Minibinder substitutions against an ArsD family protein

The target is an arsenic metallochaperone ArsD family protein from Romboutsia.

Target sequence: MKKMKIFESAECTVEQTPGAKKDLELMRVHIILSTLRSNGIDVERYNIVYDKSPFIENKKVYMILEDDGIESLPIIVIDDEVVMVGRYPSRGEFAKLLGISKNILINKQNNGILRYLDM

Starting binder: SYISSYDFKEVIYKGRPVLVLLMVGEENNVLRILVIDEKKKILMVIAVRSEKPDASKVKIKSDNKTVTIEYDGKEYVLR

In silico complex, binder last:
């Protein structure tokens, strides 16, 4: 199983109030990750404010942050390879990056909300 | 981590469906409530600060003319 890790800025939390469009993006990501977890696929998330050690220990992530700054977040890593910088994957991109069917990311519970969240 | 709880309810507003989305973050005292239409337009944004935000205590009412959101003794109306 490929192991995905997402390195994120503080603006990825609802309480940081980055604006309504950012709230919707974070909600979309939350729903996708929750659906992955329900299918036995756990994605690790690290917040630069709360989880500093992973940002220092991953040399590729550290170098991107040193060179390009916090605007490079989020950074998506699979098996120690950086696969995306500066944005979250779409639902289709999550499926492609993880090597799974897009259909795994849709269920009866999330289908009603997905048309509102640009999924 | 990030979102500690959420809930949503679809209701009818002026003959069309809208989504009321309720979100509580892990490390703040804020309940955020968004009302969104099918064209992804945000119709209402509410941020309520309290010591223990609880999305399950939000009451949502709809009567085709308005959407009324009640929480912590306060009322917010989308007209």
């Amino acid at each position: 199983m490929k192991k995905m890790k997402i390195f994120e800025s503080a603006e990825c939390t609802v309480e940081q109030t980055p604006g309504a469009k950012k709230d919707l993006e974070l909600m979309r990501v939350h729903i996708i990750l929750s659906t992955l977890r329900s299918n036995g696929i756990d994605v690790e998330r690290y917040n630069i404010v709360y989880d500093k050690s992973p940002f220092i220990e991953n040399k590729k992530v550290y170098m991107i942050l040193e060179d390009d700054g916090i605007e490079s977040l989020p950074i998506i890593v699979i098996d120690d390879e950086v696969v995306m910088v500066g944005r979250y994957p779409s639902r289709g991109e999550f499926a492609k990056l993880l090597g799974i069917s897009k259909n795994i990311l849709i269920n009866k519970q999330n289908n009603g909300i997905l048309r509102y969240l640009d999924m | 981590s990030y979102i500690s709880s959420y809930d949503f309810k679809e209701v009818i507003y002026k003959g069309r469906p809208v989504l009321v989305l309720l979100m509580v973050g892990e490390e703040n005292n804020v309940l955020r409530i968004l009302v969104i239409d099918e064209k992804k337009k945000i119709l209402m944004v509410i941020a309520v600060r309290s010591e223990k935000p609880d999305a399950s205590k939000v009451k949502i009412k709809s009567d085709n003319k308005t959407v009324t959101i009640e929480y912590d003794g306060k009322e917010y109306v989308l007209r």

All structures and binding outcomes here are computed predictions, not measurements.

Candidate 1. K40G removes a binder loop lysine that rests against target Tyr116. The candidate is predicted to bind better than the starting design and becomes the incumbent. Gly40 only grazes the target, but binder Tyr2 gains packing on target Pro18 and a hydrogen bond to target Asp23, while binder Tyr6 reaches target Ile113. A more flexible loop may let the rest of the binder settle closer.

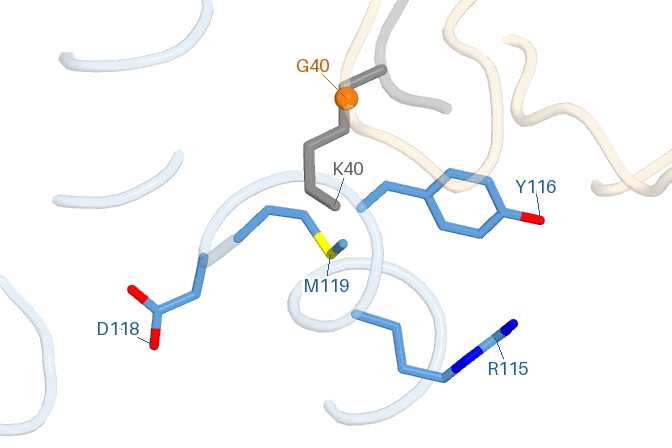
K40G near target Tyr116 and Met119, with the old side chain gray, the new one orange and target residues blue. Throughout, dashed lines are the polar contacts of just the one model drawn; the description keeps to bonds found in a majority of the models.

Candidate 2. L19Y/R32L/E38Q/K39F changes binder Leu19, which contacts target Ile113 and Tyr116, and binder Arg32, which forms a salt bridge with target Asp23. The binder's Glu38 and Lys39 are peripheral. Predicted affinity is far lower, and no reliable binding arrangement emerges. Losing the charge pair is a plausible cause, though the substitutions cannot be separated.

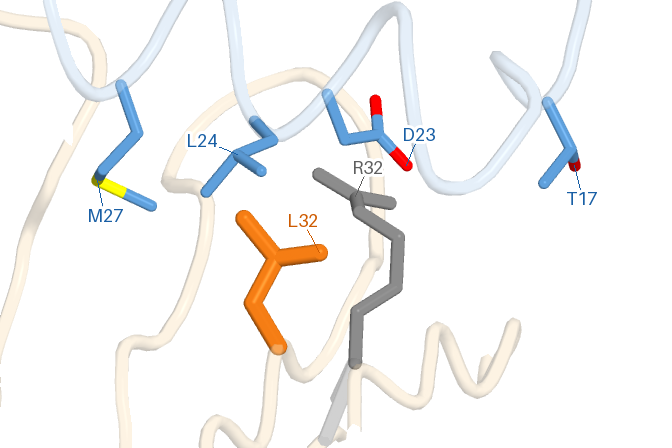
R32L with target Thr17, Asp23, Leu24 and Met27.

Candidate 3. In V18W/E27W/K39A, binder loop residue Glu27 starts against target Val14, while binder Val18 and Lys39 make only faint contact. The calculation disfavors the set. Trp27 spreads over target Thr13, Val14 and Tyr50, Trp18 stays marginal, and binder Val45 loses target Ala20. The contacts do not clearly explain the decline.

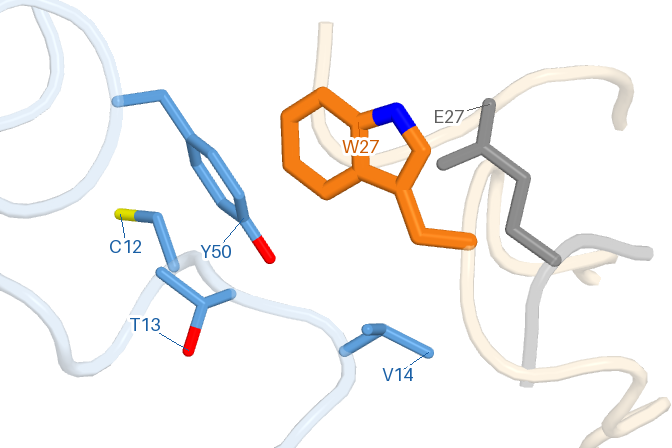
E27W with target Thr13, Val14 and Tyr50.

Candidate 4. L21I/N28I/L34Y/G40S alters two outlying binder loop positions and two strand leucines: Leu21, on target Met27, and Leu34, on target Ala20 and Leu24. The predicted effect is negative. The binder docks differently, with Tyr34 hydrogen bonding to the backbone of target Pro18 and Ser40 to target Arg28. The new orientation may fit less well overall, but its cause is unresolved.

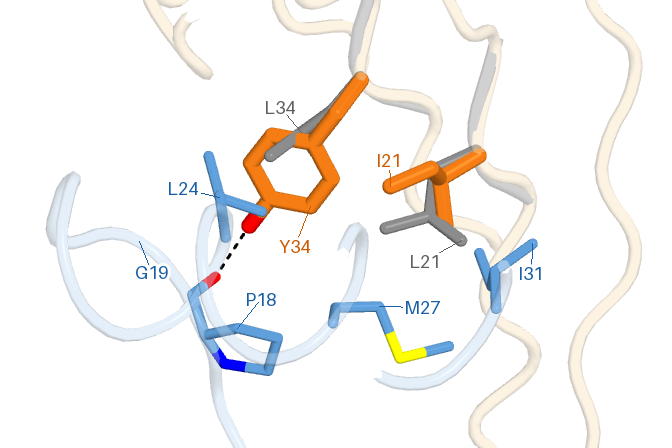
L34Y/L21I near target Pro18, Leu24 and Met27, with the old binder overlaid on the new pose.

Candidate 5. M23I/G25N/K39N/V77I replaces binder Met23, a strand residue lying on target Asp23 and Met27, along with three residues that have little or no target contact. Predicted affinity is higher, and all four substitutions enter the incumbent. Ile23 keeps target Met27, Asn25 brushes target Cys12, and binder Leu34 gains target Asp23. Isoleucine's preference for strands may steady this surface, although its share is not isolated.

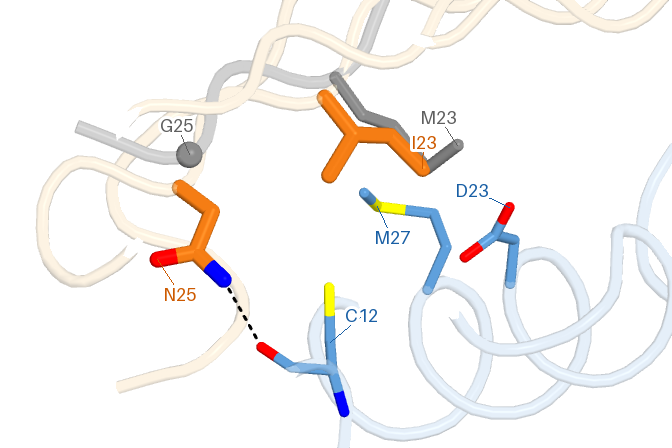
M23I/G25N with target Cys12, Asp23 and Met27.

Candidate 6. Y6E acts on the binder's first strand, where Tyr6 nestles among target Met27, His30, Ile31 and Ile113. This candidate is predicted to bind far worse and cannot be placed with confidence. Because the substitution stands alone, the loss belongs to position 6. Glutamate probably puts a charge on a largely nonpolar patch while removing the ring that covers it.

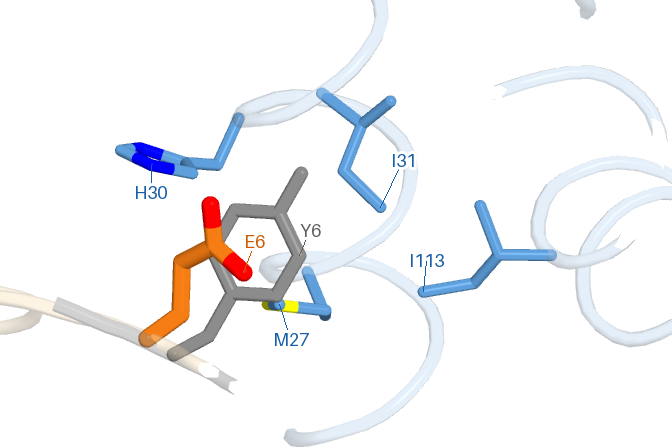
Y6E among target Met27, His30, Ile31 and Ile113.

Candidate 7. Y2M/N28D/L34W involves three contacting positions. Binder Tyr2 touches target Cys12, Pro18 and Leu26 and hydrogen bonds to target Asp23. Binder Asn28 bonds to the backbone of target Cys12, and binder Leu34 meets target Ala20, Asp23 and Leu24. The set is strongly disfavored by the calculation, which finds no dependable complex. Lost hydrogen bonds or crowding by tryptophan could be responsible.

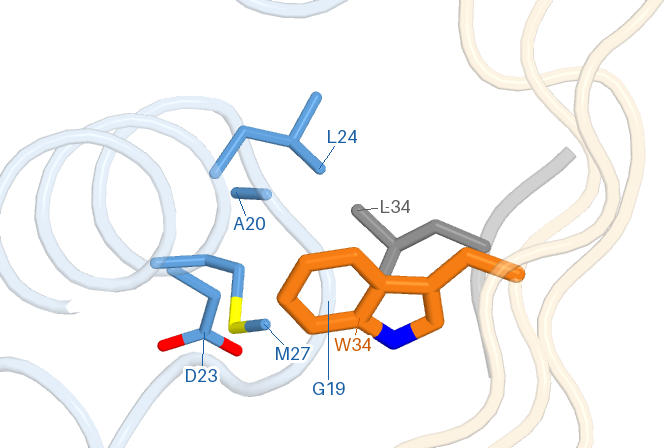
L34W with target Ala20, Asp23 and Leu24.

Candidate 8. E10M/V18A/D37H centers on target Tyr116, which binder Glu10 packs against and hydrogen bonds to, and which binder Val18 and Asp37 merely skim. The predicted effect is strongly negative, and the docking is uncertain. Methionine cannot reproduce the carboxylate's hydrogen bond, which may matter, as may changes to the binder's own fold.

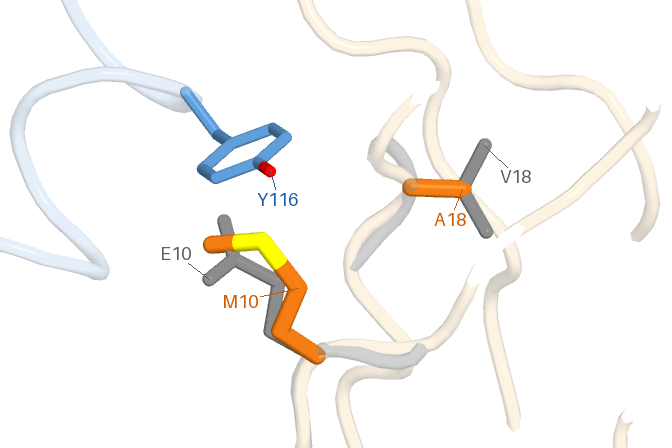
E10M/V18A near target Tyr116, with the variant superimposed on the earlier design's pose.

Candidate 9. F8I/L21M/E38D/R49K keeps each residue's broad chemical class. Binder Phe8 lies on target Ile113 and binder Leu21 on target Met27, while the other two have little or no contact. Predicted affinity is much lower. Ile8 retains target Ile113, Met21 adds target Leu24 and Leu117, and Asp38 meets target Tyr116 as binder Glu10 stops packing there. Side-chain shape may matter more here than added contacts.

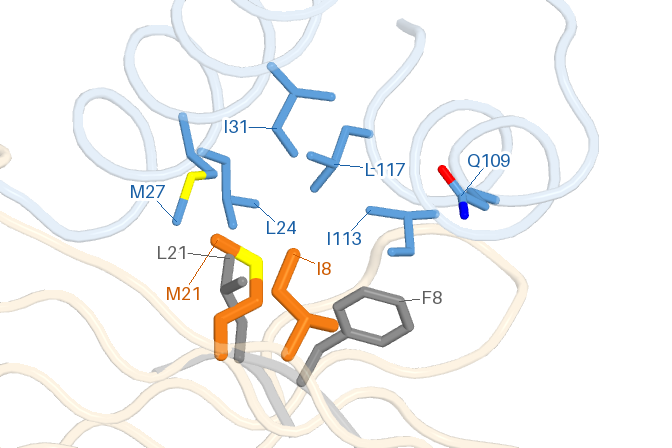
L21M/F8I with target Leu24, Met27, Ile113 and Leu117.

Candidate 10. Y6L/F8Q/I23N/I42G changes binder Tyr6, Phe8 and Ile23, which together cover target Met27 and Ile113, and binder Ile42, which meets target Ala20, Lys21 and Leu24. The calculation strongly disfavors it and gives no trustworthy pose. Each replacement is smaller or more polar, so a loss of hydrophobic burial is the likely reason.

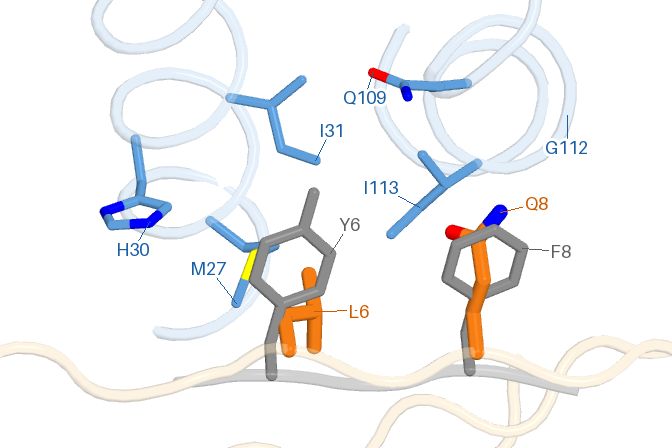
Y6L/F8Q near target Met27, His30 and Ile113, with the variant placed on the earlier design's pose.

Candidate 11. F8I/P17F/I23R/L34D affects the binder's marginal Pro17 and its strand residues Phe8, Ile23 and Leu34, whose partners include target Ile113, Met27 and Leu24, respectively. The candidate is predicted to bind far worse, with no convincing placement. Burying new charges is probably costly, and Asp34 could also repel target Asp23.

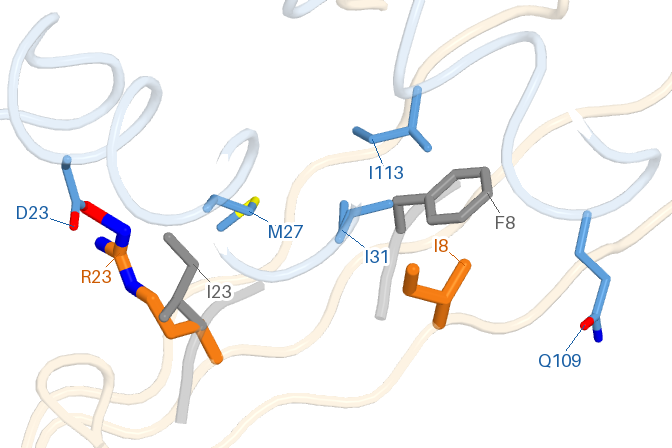
I23R/F8I with target Asp23, Met27 and Ile113.

Candidate 12. L34Y alone exchanges the binder leucine that faces target Ala20, Asp23 and Leu24. Predicted affinity is essentially unchanged, and the incumbent stays. Tyr34 keeps those partners and adds a hydrogen bond to target Asp23. However, binder Leu21, Ile42 and Val45 lose target Met27, Lys21 and Ala20, respectively, which may cancel the benefit.

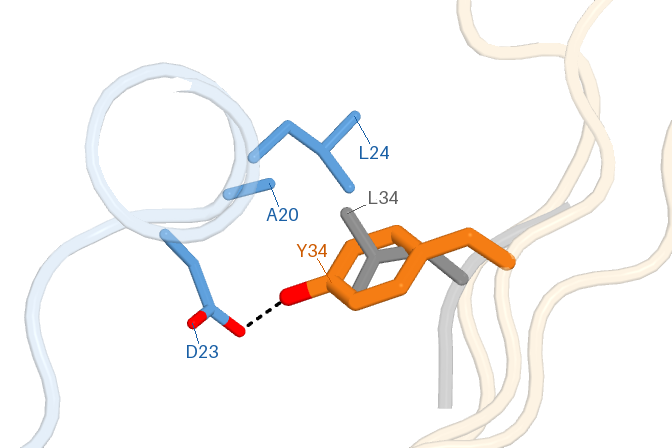
L34Y with target Ala20, Asp23 and Leu24.

Candidate 13. Y2T/V18F/N28V revisits the binder's peripheral Val18 and its loop residues Tyr2 and Asn28, which hydrogen bond to target Asp23 and the target Cys12 backbone, respectively. The predicted effect is negative. Thr2 reaches only target Glu11 and Cys12, Val28 just packs on target Val14, and binder Leu34 and Val45 also lose contacts. Giving up the loop hydrogen bonds without replacement may loosen this edge.

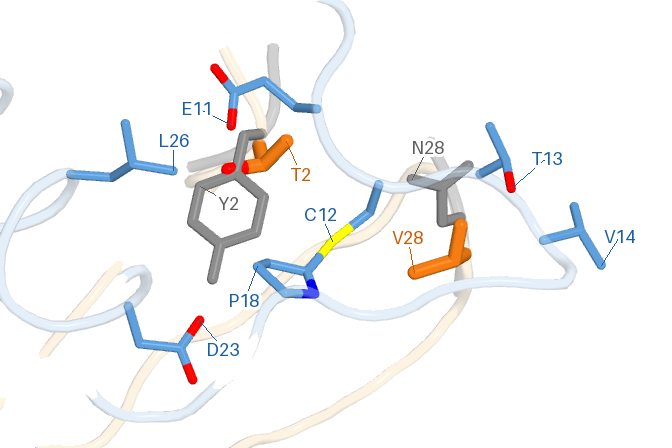
Y2T/N28V with target Cys12, Val14, Pro18 and Asp23.

Candidate 14. Y2L/Y6W/R32M/N39Y replaces binder Tyr2 and Arg32, both polar partners of target Asp23, as well as binder Tyr6 on the patch around target Met27 and the binder's outlying Asn39. Predicted affinity is far lower, and the binding geometry is unresolved. Leucine and methionine cannot satisfy the aspartate, and tryptophan may be too bulky at position 6; either could explain the result.

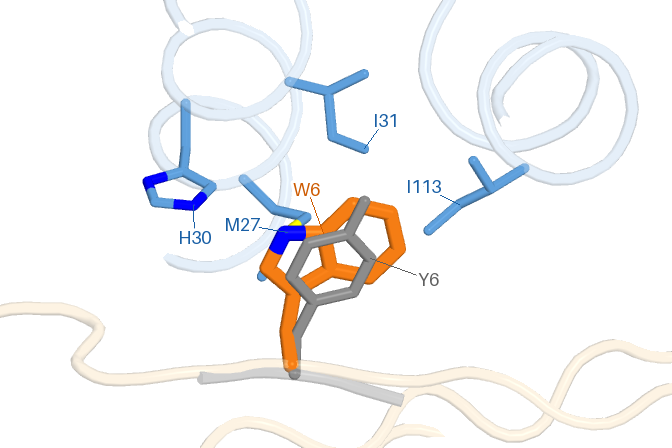
Y6W near target Met27, His30, Ile31 and Ile113, with the variant overlaid on the earlier design's pose.

Candidate 15. L19Y/N25Y/I42L changes binder Leu19, on target Ile113 and Tyr116; binder Asn25, grazing target Cys12; and binder Ile42, on target Ala20, Lys21 and Leu24. The candidate is predicted to bind worse. In a shifted pose, Tyr19 keeps only target Ile113 and Leu42 only target Ala20. Tyr25 takes over target Asp23 and Leu26 from binder Tyr2. The new ring seems to displace existing contacts while packing thins elsewhere.

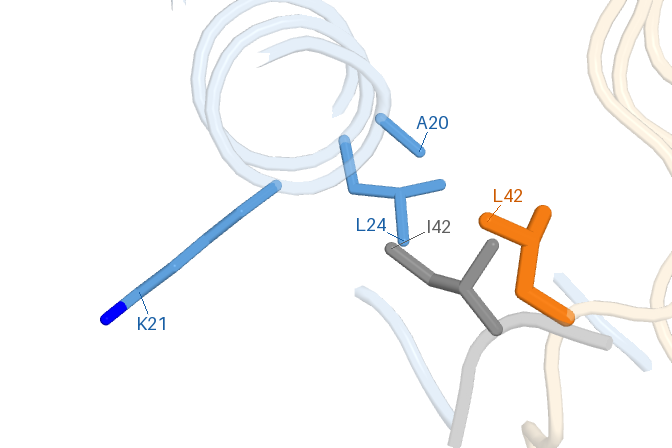
I42L with target Ala20, Lys21 and Leu24.

Candidate 16. E27W/L34Y/A47P combines binder Glu27 and Ala47, neither in steady target contact, with binder Leu34, on target Ala20, Asp23 and Leu24. The calculation favors it, and it becomes the incumbent. Trp27 lies on target Val14, Tyr34 adds its hydrogen bond to target Asp23, and Pro47 makes no lasting contact. Binder Ser1 takes over target Pro18 and Asp23 from binder Tyr2 and forms a backbone hydrogen bond with target Glu11. Since L34Y alone is neutral, the gain likely needs E27W, A47P or a combination, and candidate 3 shows that E27W does not guarantee one.

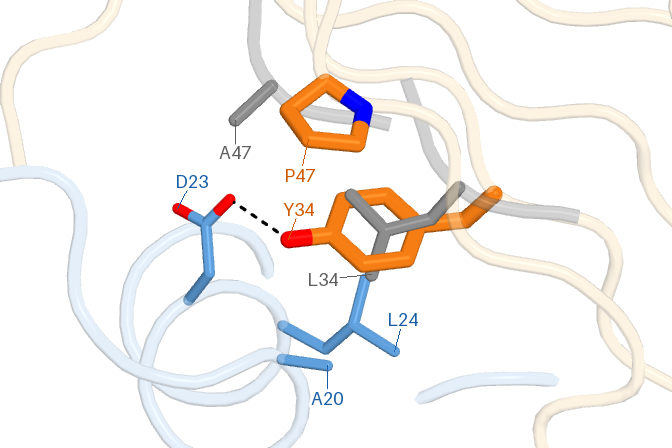
L34Y/A47P with target Ala20, Asp23 and Leu24.

Candidate 16 is the best design overall and is predicted to bind far better than the start. It carries M23I/G25N/E27W/L34Y/K39N/K40G/A47P/V77I.

Final binder: SYISSYDFKEVIYKGRPVLVLLIVNEWNNVLRIYVIDENGKILMVIPVRSEKPDASKVKIKSDNKTVTIEYDGKEYILR

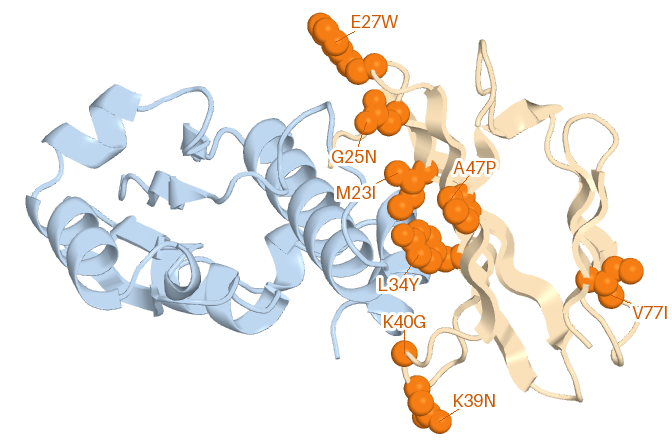
The final complex, with the target pale blue, the binder pale orange and side chains that differ from the start as orange spheres.

The predictions favor a hydrophobic binder sheet against the target's helices. Binder Tyr6, the position with the clearest single-substitution evidence, bridges target Met27 and Ile113, supported by binder Ile3, Phe8 and Ile23. Aliphatic side chains at binder positions 19, 36 and 42 cover target Ala20, Leu24, Ile113 and Tyr116, and position 34 accepts leucine or tyrosine.

Around that core, the favored design supplies polar partners: binder Arg32, Ser1 and Tyr34 for target Asp23, and binder Glu10 for target Arg115 and Tyr116. Binder Asn25, Trp27 and Asn28 engage the target loop at Val14 and Thr17, and glycine is preferred to lysine at binder position 40. The predictions argue against putting charges in the hydrophobic face, removing the rings at binder positions 6 and 8, and making binder Glu10 or Arg32 nonpolar. Apart from Y6E, these cautions rest on combined substitutions.